Q: The target is an outer membrane lipoprotein BamD-like domain-containing protein from unclassified Candidatus Omnitrophota.

Target sequence: MRMRVWIILTGWLLFVPASGYAGEVDALYAKALQAARAGRVDFVFMYCNQIDREYPRSRYREQVLFAKGEYFYELPAHALAKEAFEKVLEEYPQSPAKLFVLSYLHKIAEAEGKAESIERFRKEILTLRQVGLVFKETKEYNYSSPFYRSYRAVFYIDKVEFYRGGELFAAVSQ

Starting nanobody, numbered sequentially: EVQLVESGGGVVQPGGSLRLSCVASRIIFEEYGFAWYRQTPGNQRDWLATIFPDDLTLYADSVKGRFTVSRDNAKNTVYLQMNSLRPEDTALYYCRDPQDGYWGQGTLVTVSS

Here is the predicted structure of the unmutated complex.
Amino acid sequence: MRMRVWIILTGWLLFVPASGYAGEVDALYAKALQAARAGRVDFVFMYCNQIDREYPRSRYREQVLFAKGEYFYELPAHALAKEAFEKVLEEYPQSPAKLFVLSYLHKIAEAEGKAESIERFRKEILTLRQVGLVFKETKEYNYSSPFYRSYRAVFYIDKVEFYRGGELFAAVSQ
Amino acid sequence: EVQLVESGGGVVQPGGSLRLSCVASRIIFEEYGFAWYRQTPGNQRDWLATIFPDDLTLYADSVKGRFTVSRDNAKNTVYLQMNSLRPEDTALYYCRDPQDGYWGQGTLVTVSS
Repeated sequence: MRMRVWIILTGWLLFVPASGYAGEVDALYAKALQAARAGRVDFVFMYCNQIDREYPRSRYREQVLFAKGEYFYELPAHALAKEAFEKVLEEYPQSPAKLFVLSYLHKIAEAEGKAESIERFRKEILTLRQVGLVFKETKEYNYSSPFYRSYRAVFYIDKVEFYRGGELFAAVSQ
Repeated sequence: EVQLVESGGGVVQPGGSLRLSCVASRIIFEEYGFAWYRQTPGNQRDWLATIFPDDLTLYADSVKGRFTVSRDNAKNTVYLQMNSLRPEDTALYYCRDPQDGYWGQGTLVTVSS
């Protein structure tokens, strides 16, 4: 049943099932979450890609771009993973996933043998470590991807270690 | 347990065409996506193309416009149509199931100049 309430005039959108643009994209995101709980990695990507294609300005764009990067990395399709992760950095410079996006970009740069990029991402990661240790009094940062993985970064005086689901994924040293 | 068997490799002249097949068994085929890769000796496997359960396709820039991935759900088969072949396309070609991470044994394509 479609709700025909016009709430834009009040600045609030009251959500009801299956109504308009907001209802459709919420349903797709819910399907992606359901696929993730079922371990269906291809279906997660399919729903995320549909959101990106049909609703590129949705409130889920950050999560969708990160999920596409995660999927492409595991293929691996590093060029496509890099594109998705770079969009996260460009469009969402304050993303809670930023540190882990940088860890992926660093790993991709290493796989491609691109010394300038390796050094650039290393410096960015170490800067975020320093800010965390010195100004935020934080030795550890956690992020849970909506669909695929949980992530943990551990800040040391001389390095950062990155974990995916408890397994060491990357390490970046001074 | 997914089983993937590639076939259709062989020797072809530059500019020629070849169609590879990957037969998948022991799965509900239409619920799976599949990807094609190739490998030369001493190098990592390069991703070429992916086809999703909804028939969405993606291609690496190196093969876009020359290679086409498709599927036939009635035959549990994924195809890679390779056109305008070049000597640098010489490789062992693999089919992969990204969901479970299984690989086929590969089929050899040789493009002789």

All structures here, and all judgments of whether binding rises, falls or holds, are computed rather than measured.

Does R96L/Q99N, in the binder's CDR3, reduce predicted affinity?

A: Yes, sharply. Arg96 hydrogen-bonds to the target's Leu75 backbone, which leucine's side chain cannot do. Gln99 lies against the target's Arg40 and bonds to the Gly39 and Val41 backbones; asparagine keeps only Val41 and adds Asp42. Either replacement could be responsible, and the starting design remains the baseline.

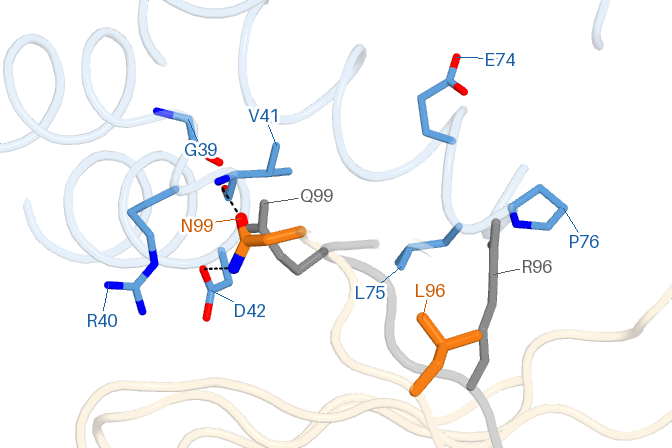
R96L/Q99N near target Gly39 to Asp42 and Leu75, with old side chains gray, new ones orange and target residues blue. The close-ups each come from a single predicted structure, whose polar contacts are dashed; the text goes by what most predictions agree on, which may be fewer bonds.

Q: What would you anticipate from Q99N alone?

A: A predicted decline, though a smaller one. Asparagine still bonds to the target's Val41 but loses Gly39 and Arg40, and the binder's Arg96 loses its backbone bond. Being one carbon shorter, asparagine probably cannot span this target loop.

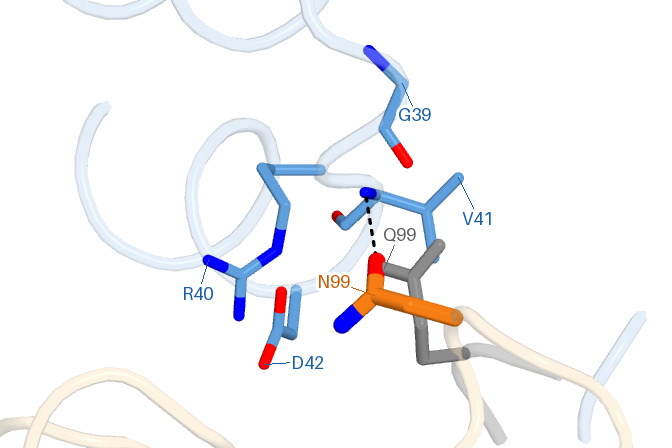
Q99N beside target Gly39, Arg40, Val41 and Asp42.

Q: Does P98T, next door, make the binder stick better?

A: Yes, predicted binding improves. Proline rests on the target's Leu75, whereas threonine hydrogen-bonds to Asp42, plausibly because its hydroxyl suits a carboxylate. The binder's Phe52 also gains contact with Asp42, while Arg96 loses its bond to Leu75. P98T joins the baseline.

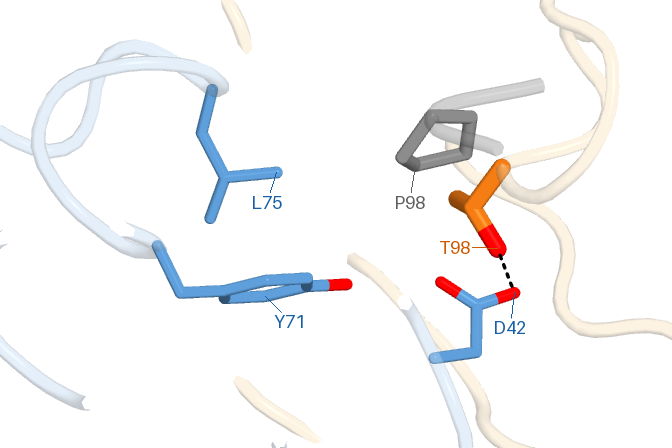
P98T with target Asp42, Tyr71 and Leu75.

Q: Verdict on G33Q, in CDR1?

A: Highly detrimental in the prediction. Gly33 bonds through its backbone to the target's Asp42, and with glutamine no reliable binding arrangement emerges. So close an approach may leave no room for a side chain.

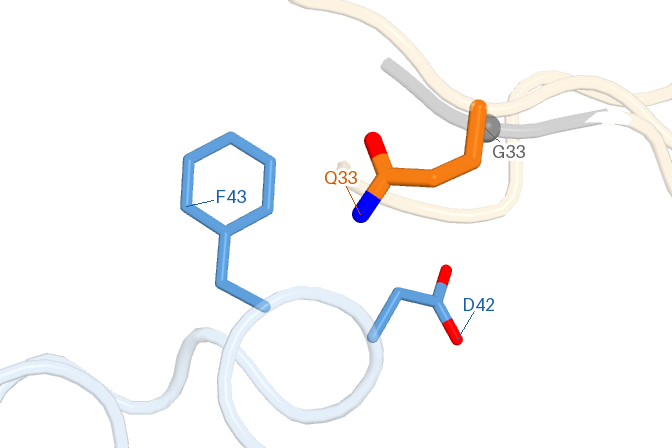
G33Q near target Asp42 and Phe43.

Q: Is L56V/Q99D bad news for binding?

A: Yes, predicted binding suffers badly. In CDR2, leucine and valine both only graze the target. Asp99 forms a salt bridge with the target's Arg40, but loses the Gly39 bond and sits close to Asp42. Repulsion between the two acids may outweigh the bridge, though the pair leaves the cause uncertain.

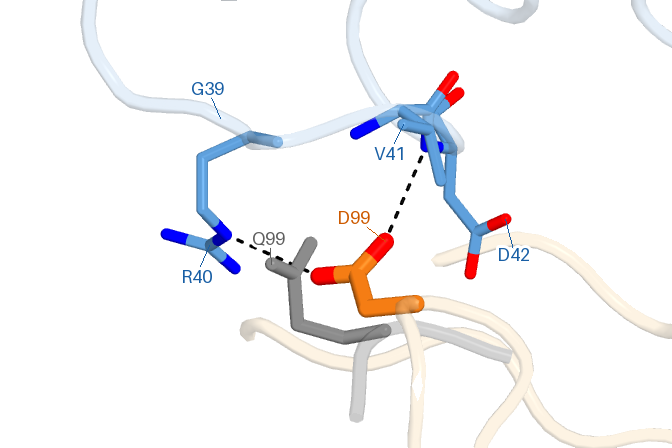
Q99D with target Gly39, Arg40, Val41 and Asp42.

Q: Does D54I, in CDR2, lower affinity?

A: No, predicted affinity stays about the same. Both side chains lie against the target's Met46, and the binder's Leu56 gains contact with Phe45. A more hydrophobic partner for methionine brings no evident benefit, so Asp54 stays.

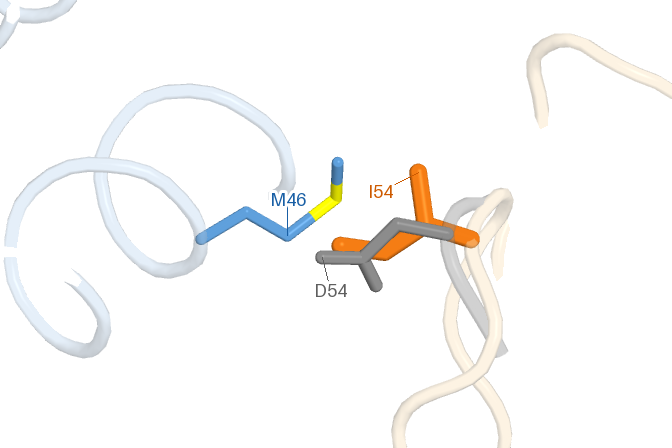
D54I beside target Met46.

Q: What would you expect from I28T/L58F?

A: A predicted improvement, and both enter the baseline. Position 28, in CDR1, makes no lasting target contact either way. In CDR2, Leu58 touches the target's Phe45 and Phe72, and phenylalanine extends to Leu80 as well. Fuller coverage of this hydrophobic patch is the likely reason, although the replacements are not separated.

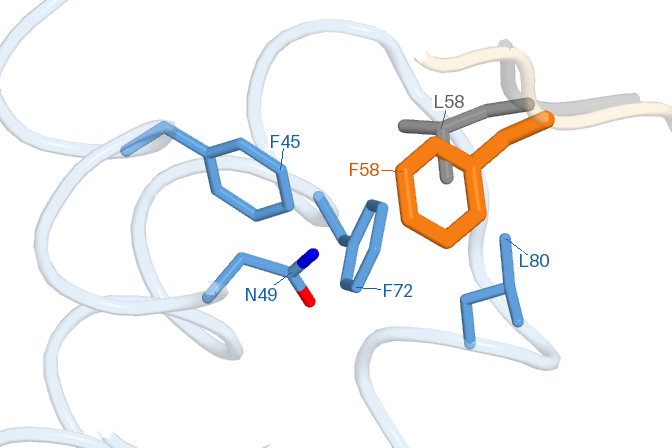
L58F among target Phe45, Phe72 and Leu80.

Q: Does F58M/T98P tighten binding?

A: No, predicted binding is much worse. Methionine keeps the target's Phe45 and Phe72 but misses Leu80, and proline trades the Asp42 hydrogen bond for contact with Leu75. Both losses may matter.

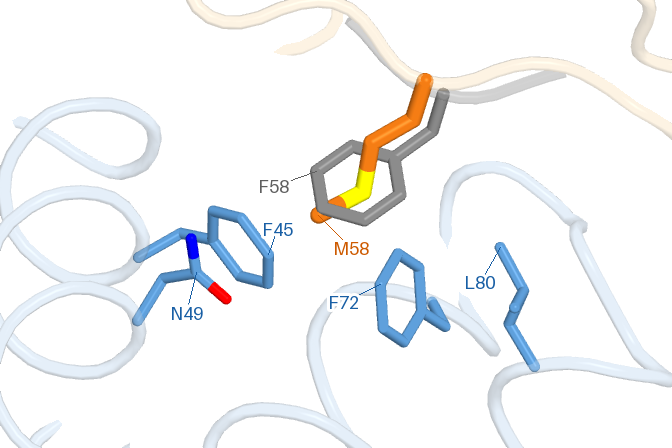
F58M among target Phe45, Phe72 and Leu80.

Q: Your verdict on R96L by itself?

A: Detrimental, as predicted. In this baseline Arg96 only brushes the target's Glu74 and Leu75, and leucine makes no stable contact. Such light contact explains little, though arginine may offer longer-range attraction to Glu74.

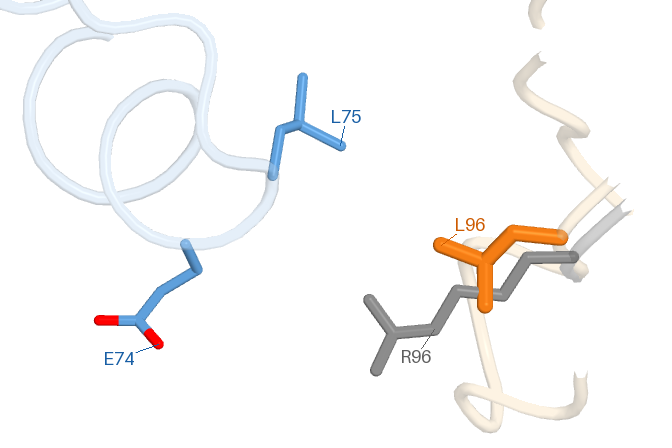
R96L near target Glu74 and Leu75.

Q: Is F58L/T98P bad news?

A: Yes, predicted binding falls steeply. Restoring these starting residues removes the contact with the target's Leu80 and the hydrogen bond to Asp42, with proline now just skimming Val41. The binder's Glu31 also loses a salt bridge it has in the baseline with the target's Arg40. This supports keeping Phe58 and Thr98, without apportioning credit.

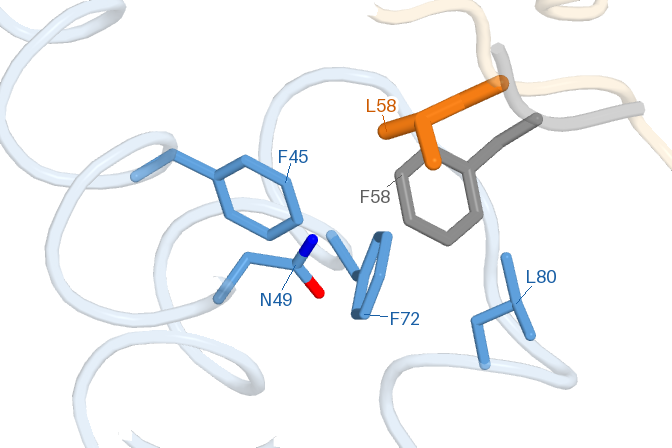
F58L with target Phe45, Phe72 and Leu80.

Q: Does E31Y/T50R, spanning CDR1 and CDR2, reduce affinity?

A: Yes, predicted affinity drops greatly. Tyr31 gives up glutamate's salt bridge and backbone bond to the target's Arg40. Thr50 hardly reaches the target, while arginine bridges to Asp42, bonds to Tyr71 and presses on Leu75. Yet the binder's Tyr37 loses its packing on Leu75, and Gln99 its bond to Val41. The bulky arginine may displace its neighbours, but Tyr31 could also be responsible.

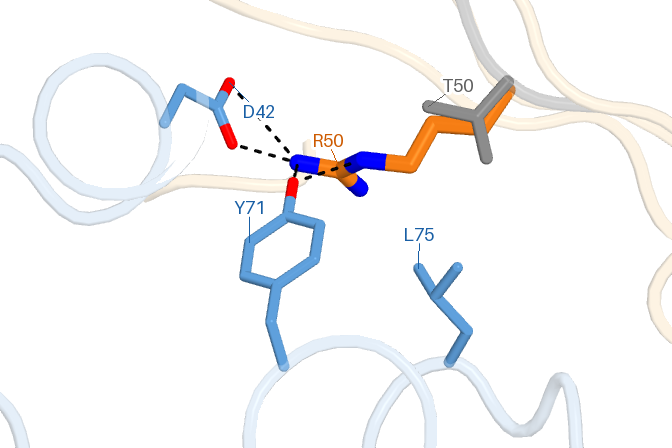
T50R with target Asp42, Tyr71 and Leu75.

Q: What outcome would you anticipate for E31Y/F52W?

A: A large predicted decline. Tyr31 keeps the backbone bond to the target's Arg40 and meets Phe43, but has no salt bridge. In CDR2, tryptophan retains phenylalanine's contacts with Phe45, Met46 and Tyr71, adding Asp42 and a hydrogen bond to Tyr71. Meanwhile, the binder's Trp47 loses the target's Leu75, and Phe58 loses Phe45. The larger rings may gain local contacts at the expense of overall fit.

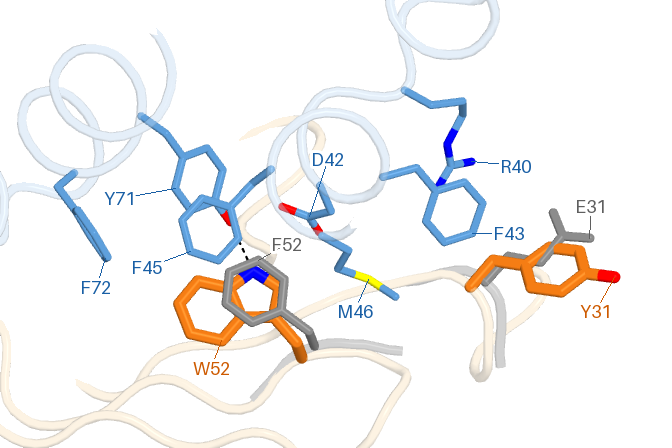
F52W and E31Y with target Arg40, Phe43, Phe45, Met46 and Tyr71.

Q: Does P53N, in CDR2, help the binder stick?

A: No, predicted binding is far weaker. Proline sits against the target's Phe43 and Met46, and asparagine keeps only Met46. A rigid, nonpolar ring probably suits this surface better and may also hold the loop in shape.

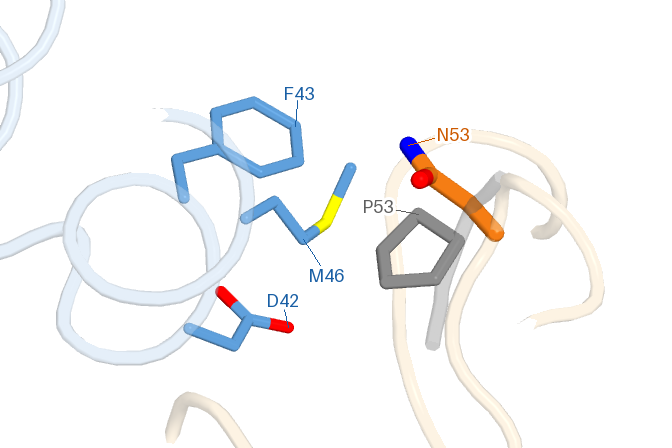
P53N beside target Phe43 and Met46.

Q: Verdict on L56I?

A: Beneficial in the prediction, and it joins the baseline. Leucine here lies against the target's Asn49, whereas isoleucine meets Arg53, and the binder's Thr98 gains packing on Asp42. However, Glu31 loses its salt bridge, Gly33 its backbone bond, and Phe52 its contact with the target's Met46. Isoleucine's branching may seat the loop better, but the contacts do not clearly explain the gain.

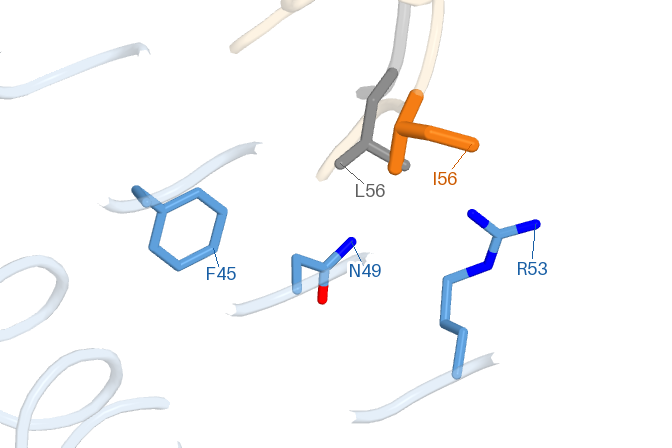
L56I near target Phe45, Asn49 and Arg53.

Q: Is D54T bad news for binding?

A: Yes, predicted binding suffers heavily. Threonine touches the target's Met46 just as aspartate does. The binder's Thr98 loses its packing on Asp42, while Gly33 and Phe52 regain contacts. With isoleucine tolerated here earlier, neither lost charge nor branching is an obvious cause, and the result remains unexplained.

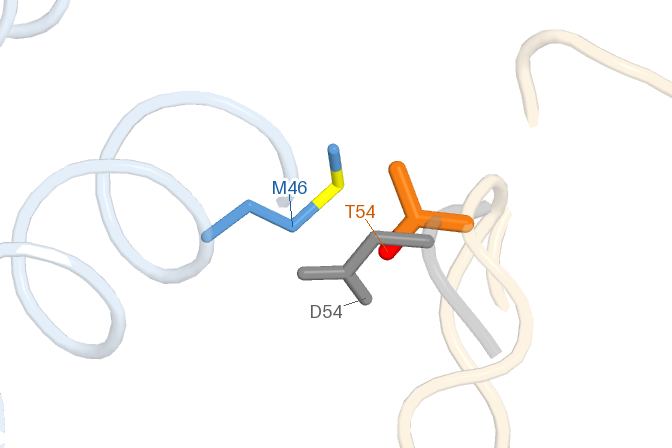
D54T beside target Met46.

Q: Does F52R/P53Y reduce affinity?

A: Yes, drastically in the prediction, with no dependable pose for the complex. Phe52 covers the target's Phe45 and Tyr71, and Pro53 covers Phe43 and Met46. Adding charge and bulk to this largely hydrophobic surface probably spoils the fit, though either replacement might suffice.

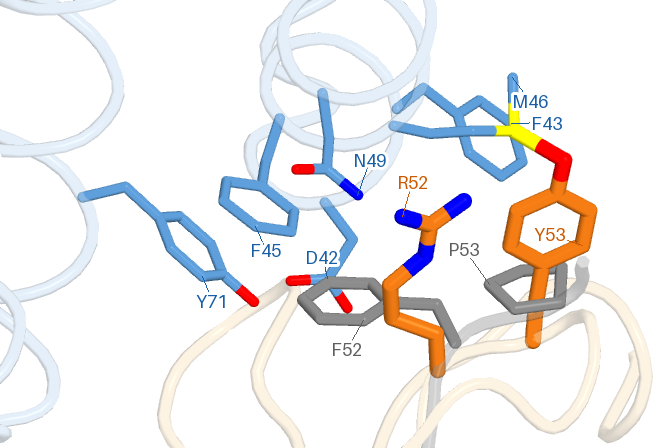
F52R and P53Y with target Phe43, Phe45, Met46 and Tyr71.

Q: What would you expect of I56V/T98A?

A: A predicted decline. The shorter valine only grazes the target's Arg53, and alanine has no hydroxyl to bond with Asp42. The binder's Glu31 and Gly33 recover their salt bridge and backbone bond, apparently without making up the difference.

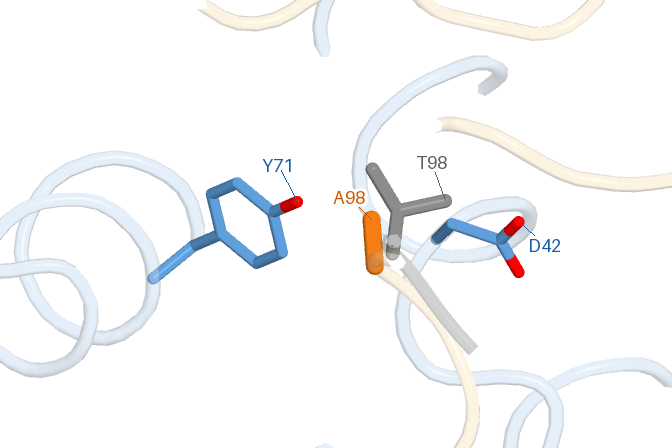
T98A near target Asp42 and Tyr71.

Q: Does F58R make the binder stick better?

A: No, predicted binding is much worse, and no convincing pose is found. Phenylalanine nestles among the target's Phe45, Phe72 and Leu80, where a charged side chain is probably costly to bury.

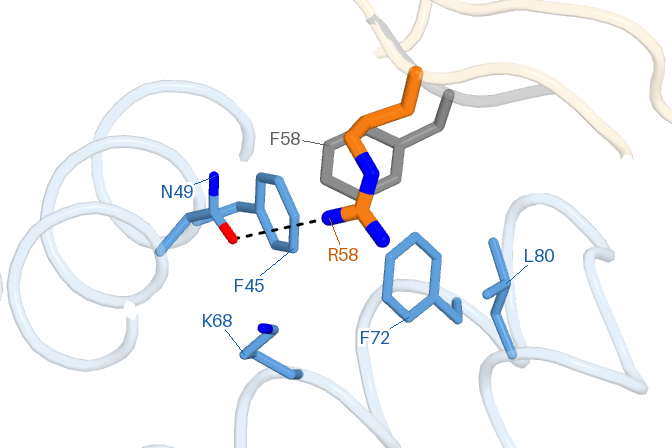
F58R with target Phe45, Lys68, Phe72 and Leu80.

Q: Which design comes out best overall?

A: The baseline carrying I28T/L56I/L58F/P98T. It is predicted to bind far better than the start, with a confidently modelled interface.

Final sequence: EVQLVESGGGVVQPGGSLRLSCVASRITFEEYGFAWYRQTPGNQRDWLATIFPDDITFYADSVKGRFTVSRDNAKNTVYLQMNSLRPEDTALYYCRDTQDGYWGQGTLVTVSS

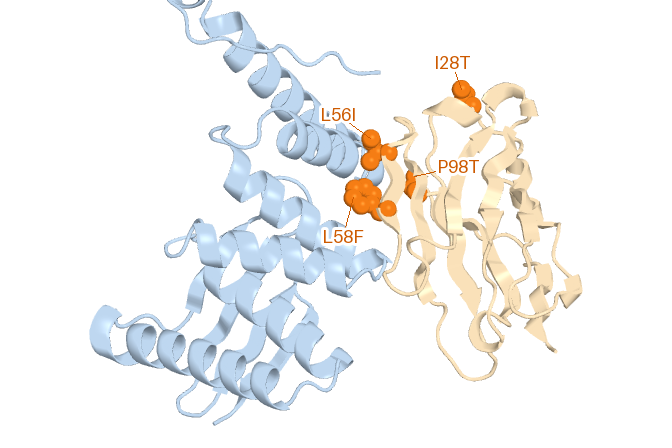
The whole final complex, with the target pale blue, the binder pale orange and side chains that differ from the start as orange spheres.

Q: What does this target want from a binder?

A: The predictions favor nonpolar side chains against its helices. The binder's Phe58 covers the target's Phe45, Phe72 and Leu80, Phe52 covers Phe45 and Tyr71, and Pro53 covers Phe43 and Met46. At the edge, Ile56 meets the target's Arg53. The framework's Trp47 and Tyr37 engage the target around Leu75, though neither is varied.

Around the target's Gly39 to Asp42, the predictions favor neutral hydrogen-bonding groups of suitable length: the binder's Thr98 for Asp42, and Gln99 for the loop backbone and Arg40. They also favor keeping the binder's Gly33, Arg96 and, less certainly, Glu31.

They disfavor shortening binder position 99, glutamine at 33, asparagine at 53, threonine at 54 and arginine at 58. Bulkier residues at 50 and 52 also fare poorly, though only seen in pairs. An added salt bridge or hydrogen bond does not by itself raise predicted affinity, especially when neighbouring contacts are lost.